# Tuning a nanobody against a Legionella chagasin-domain protein

The target is a proteinase inhibitor I42 chagasin domain-containing protein from Legionella, possibly just one domain of it. The binding site spans several strands, their neighboring loops and a bit of helix. The structures here are predictions, and every verdict on binding is calculated from them, not measured.

Target: MKTLISCLLFFIMAPVEAANTMTISADPTQPTFQVTLPANPTTGFQWSIKDYDKKRFEITNSQFVAPQKKLIGAGGSMVYTFKLQPGKTYPEKTNMLFKYARSWEPKSATYTRVIVHFKTATNSKN

Starting nanobody: EVQLQASGGGFVQPGGSLRLSCAASGSISSFAFIGWFRQAPGKEREFVSAINTGRVVSSYYADSVKGRFTISRDNSKNTVYLQMNSLRAEDTATYYCAPIRDGPTTADYKYWGQGTQVTVSS

Numbering is sequential along each chain, not by an antibody scheme. All changes are in the nanobody, and each mutant is built on and compared with the best so far, the working design.

## 1. F33L

F33, in CDR1, packs against the target's T36, L37 and P38. With leucine there, the modelled interface deteriorates sharply and no reliable pose emerges. Leucine is hydrophobic too, but probably cannot replace a flat ring against this stretch of strand.

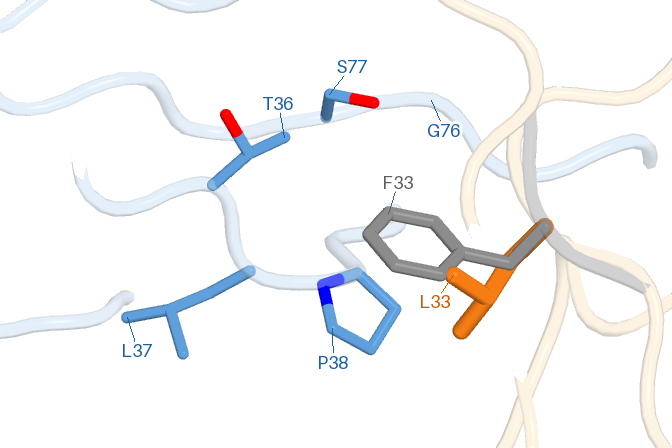
F33L (old side chain gray, new orange) overlaid on the earlier pose, beside target residues T36, L37 and P38 (blue). The close-ups each come from a single predicted structure, whose polar contacts are dashed; the text goes by what most predictions agree on, which may be fewer bonds.

## 2. S30Q/F33V

S30 in CDR1 grazes target P67, K69 and L71, while F33 covers T36 through P38. The calculation strongly disfavors the pair and cannot place the nanobody with confidence. Losing the ring again is a likely cause, though glutamine may contribute.

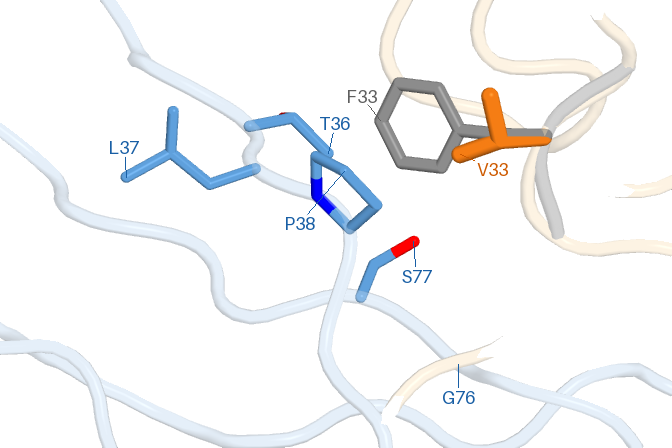
F33V superimposed on the earlier pose, near target T36, L37 and P38.

## 3. P104T

P104, in CDR3, rests against the target's N20 and W47. Threonine is predicted to be very harmful, leaving the pose uncertain. Proline stiffens a loop and stacks well on tryptophan, and either role could be missed.

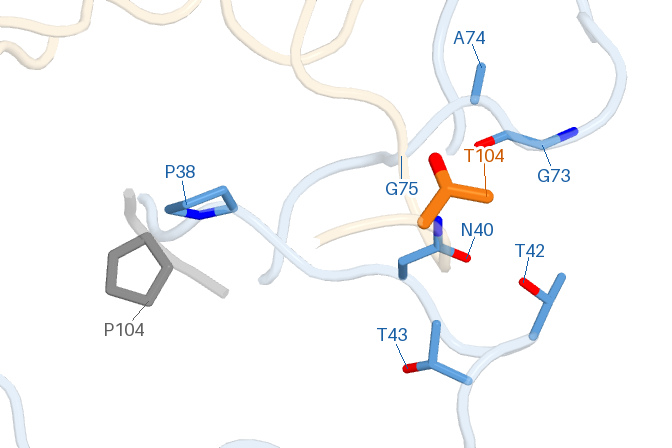
P104T overlaid on the earlier pose, with target P38, N40 and T43.

## 4. F33M

Methionine takes the ring's place against target T36, L37 and P38. This is predicted to diminish binding greatly, and no convincing complex forms. A long, flexible hydrophobe seems no better a substitute than a branched one.

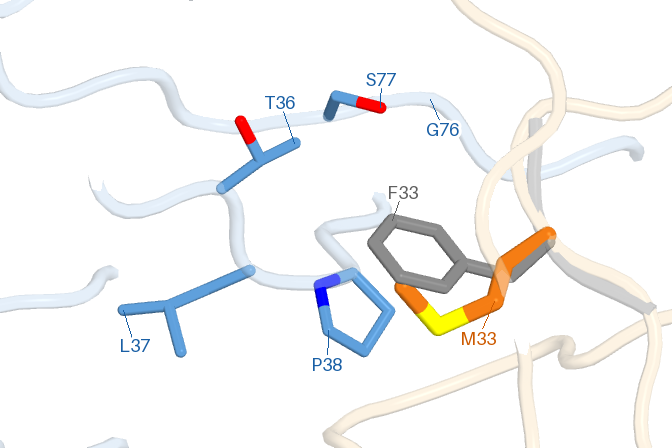
F33M placed on the earlier pose, next to target T36, L37 and P38.

## 5. F33W/S59L

F33 lies on target T36 through P38, and S59 in CDR2 brushes M22, T23 and I24. The modelled interface improves, and both changes enter the working design.

W33 keeps the packing and adds a hydrogen bond to target S77, while L59 only skims M22 and T23. Tryptophan offers both an aromatic face and an NH donor, a plausible explanation, but neither change is tested alone.

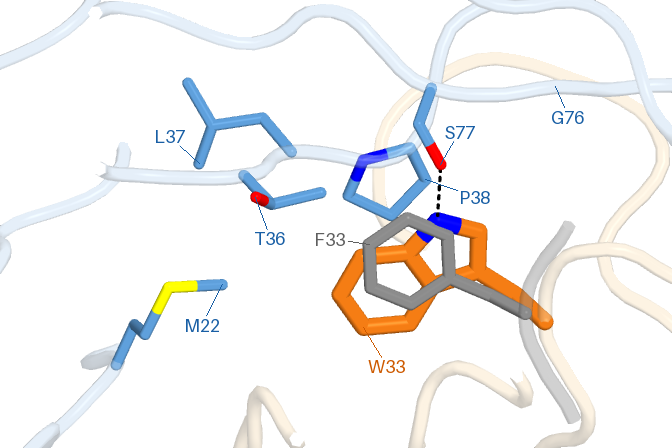
F33W with target T36, L37, P38 and S77.

## 6. S29T/W33V

S29 in CDR1 hydrogen-bonds to target Q68, and W33 holds T36 through P38 and S77. The calculation comes down heavily against this mutant, finding no dependable pose. Threonine retains a hydroxyl, so suspicion falls mainly on the lost ring.

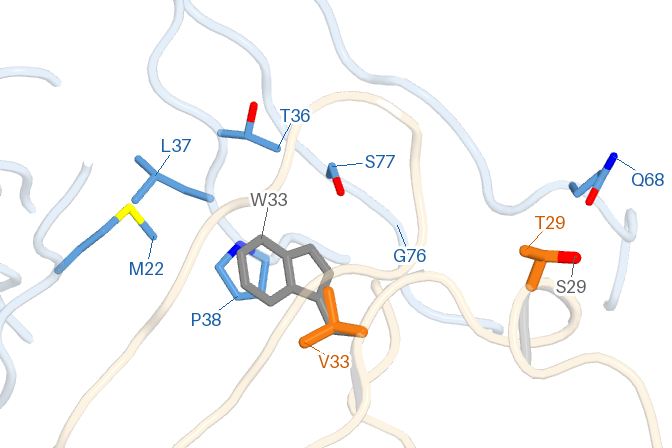
S29T/W33V overlaid on the earlier pose, with target Q68, P38 and S77.

## 7. D102N/P104A

In CDR3, D102 packs against target N40 and T43 and hydrogen-bonds to T43 and Y100, while P104 sits on W47. Predicted binding drops steeply, and the pose becomes unreliable. Asparagine removes a charge well suited to accepting hydrogen bonds from hydroxyls, and alanine removes the proline ring. Either could be responsible.

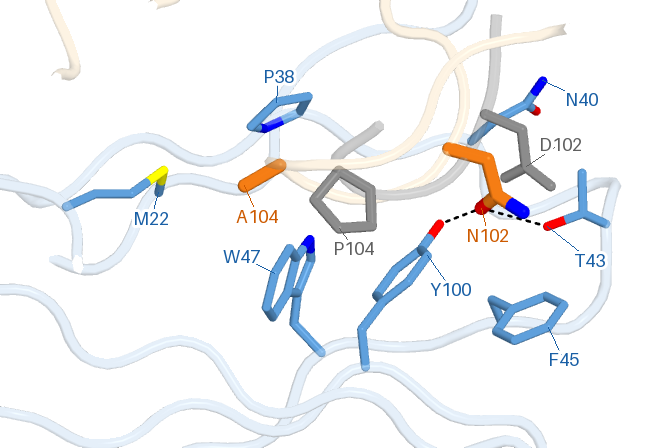
D102N/P104A among target N40, T43, W47 and Y100.

## 8. A32S

A32, in CDR1, packs against the target's G76. Serine is predicted to boost binding and joins the working design.

S32 keeps that contact and hydrogen-bonds to the backbone of target G75. Glycines leave their backbone accessible, which probably suits a small hydroxyl-bearing side chain. Elsewhere, the nanobody's D102 gains a hydrogen bond to the backbone of target N40, and its S29 loses the one to Q68.

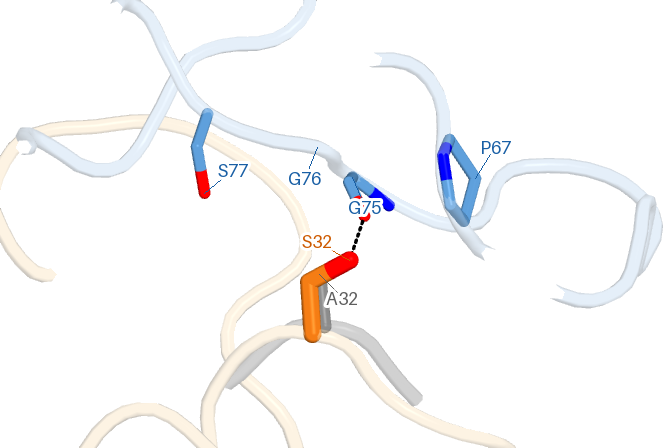
A32S beside target G75 and G76.

## 9. S58W/I100Y

S58 in CDR2 now only grazes target M22, T23, I24 and T36, and I100 in CDR3 packs on P38. Together the changes are strongly disfavored by the calculation, with no trustworthy pose. Both add bulk, so crowding is possible at either position.

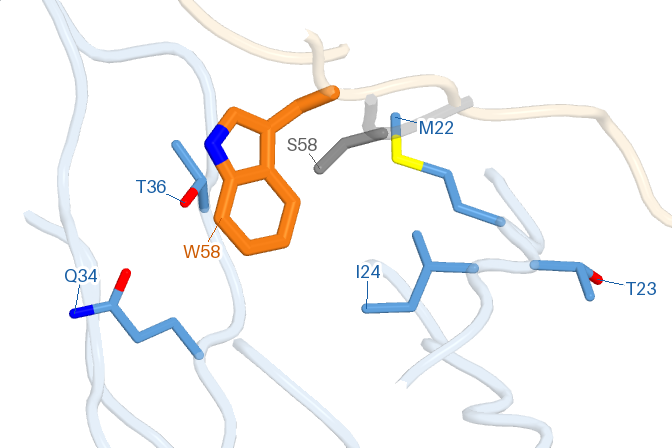
S58W near target M22, T23, I24 and T36.

## 10. S58D/G103L

S58 has those same light contacts, and G103 in CDR3 brushes target P38, A39, W47 and Y100. The modelled interface deteriorates badly, and the nanobody's placement is unresolved. Leucine may crowd the loop or restrict a bend that glycine allows, or the new charge at 58 may fit poorly.

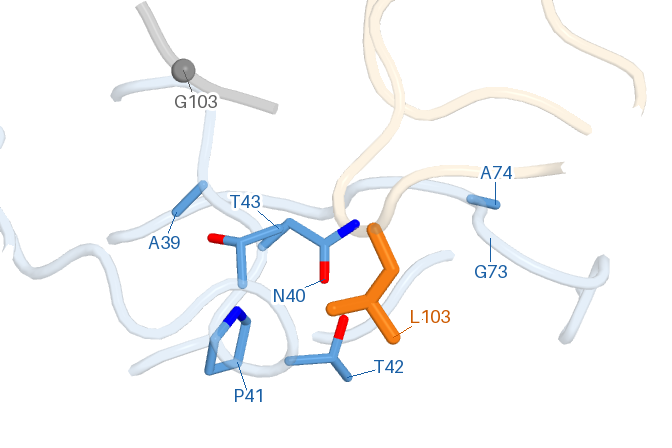
G103L superimposed on the earlier pose, near target A39, N40 and T43.

## 11. W33L

W33 packs along target T36 through P38 and hydrogen-bonds to S77. Leucine is predicted to be severely harmful, giving no confident complex. As a lone change, this strengthens the inference that position 33 needs an aromatic ring.

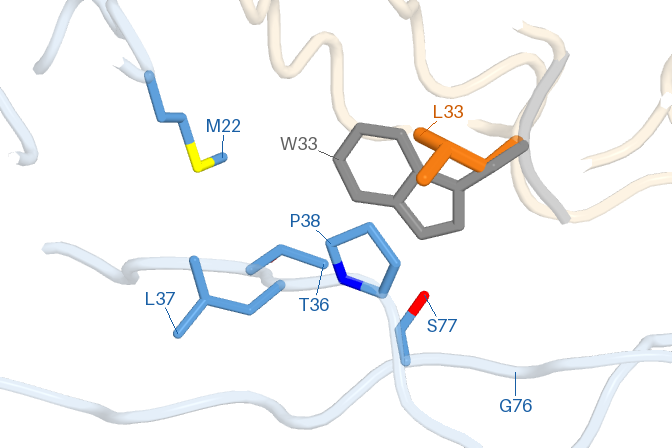
W33L overlaid on the earlier pose, with target T36, L37, P38 and S77.

## 12. R101P

R101, in CDR3, hydrogen-bonds through its backbone to target N40. Expected binding falls dramatically with proline, and no reliable pose remains. Proline lacks a backbone NH and constrains the chain, so it may break that bond or distort the loop.

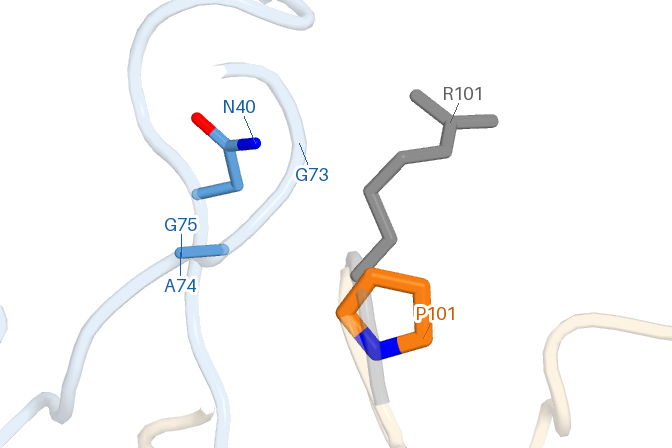
R101P beside target N40, G73, A74 and G75.

## 13. S29R

S29 now makes only glancing contact with target Q68. Arginine is disfavored by the calculation, though not drastically. R29 likewise just brushes Q68, so the contacts do not explain the decline.

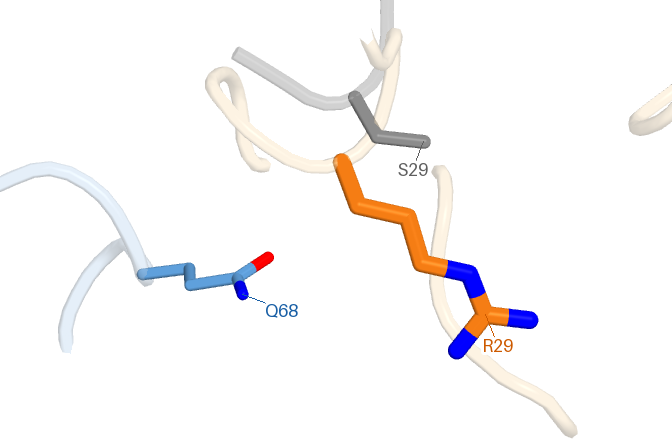
S29R next to target Q68.

## 14. F31Y/I100G

F31 in CDR1 packs against target L71, and I100 against P38. The pair is predicted to diminish binding greatly, leaving the pose in doubt. Glycine gives up a hydrophobic contact and tyrosine adds a polar group near another, but their effects cannot be separated.

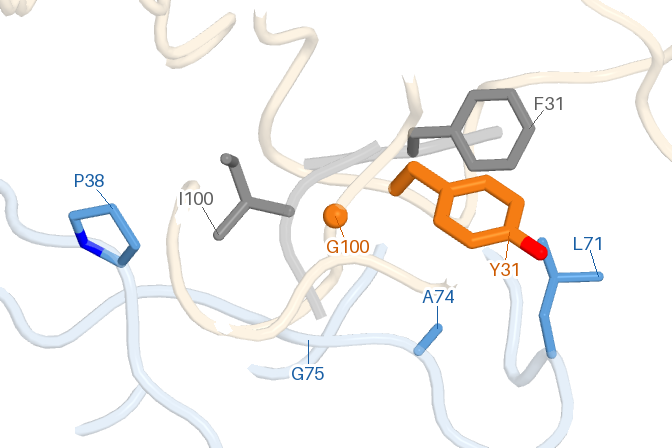
F31Y/I100G overlaid on the earlier pose, with target L71 and P38.

## 15. L59E/R101N

In the working design, L59 shares a backbone-to-backbone hydrogen bond with target T23, and R101's backbone bonds to N40. The modelled interface deteriorates markedly.

N101 keeps the backbone bond and adds a side-chain bond to N40, but E59 merely grazes target T23 and I24. The nanobody's D102 also loses its packing and backbone bond with target N40, and its hydrogen bond to Y100. These losses apparently outweigh the gain, though neither change can be singled out.

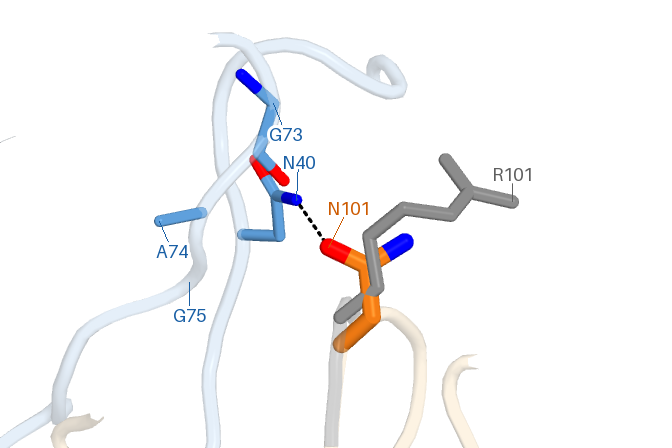
R101N beside target N40, G73, A74 and G75.

## The resulting design

The best design overall is mutant 8, carrying A32S/F33W/S59L. Its modelled interface is confident and greatly improved over the start.

Its sequence: EVQLQASGGGFVQPGGSLRLSCAASGSISSFSWIGWFRQAPGKEREFVSAINTGRVVSLYYADSVKGRFTISRDNSKNTVYLQMNSLRAEDTATYYCAPIRDGPTTADYKYWGQGTQVTVSS

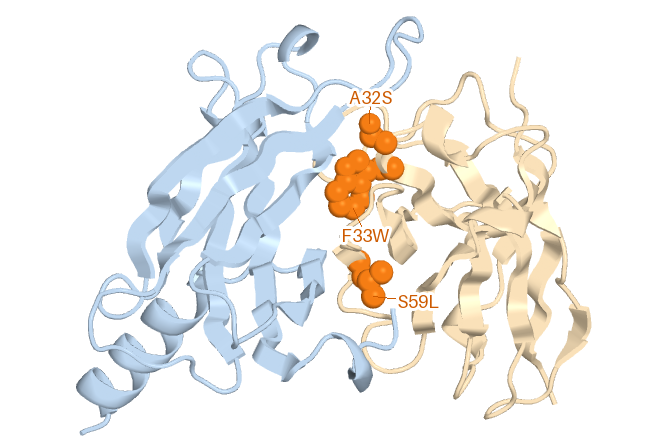
The whole complex, with the target pale blue, the nanobody pale orange and the A32S/F33W/S59L side chains as orange spheres.

## What this target wants

In CDR1, the predictions favor an aromatic at 33 against target T36 through P38, with tryptophan also reaching S77. They favor a small hydrogen-bonding serine at 32 beside target G75 and G76. The nanobody's F31 supplies hydrophobic cover for target L71.

In CDR3, they favor keeping hydrophobic I100 on target P38, a backbone at 101 able to bond to N40, acidic D102 against T43 and Y100, and proline at 104 on W47. Support for I100 and D102 comes from contacts and paired changes only.

CDR2 and the framework complete the modelled interface. The backbones of L59 and Y61 pair with target T23 and T21, aromatic Y60 packs on T21, M22, P38 and T112, and charged D63 and K66 meet T21.

The calculations argue against aliphatic side chains at 33, proline at 101, threonine at 104 and, less strongly, arginine at 29. Bulk at 58, 100 or 103 and acids at 58 or 59 also deserve caution, although each was tried only alongside another change.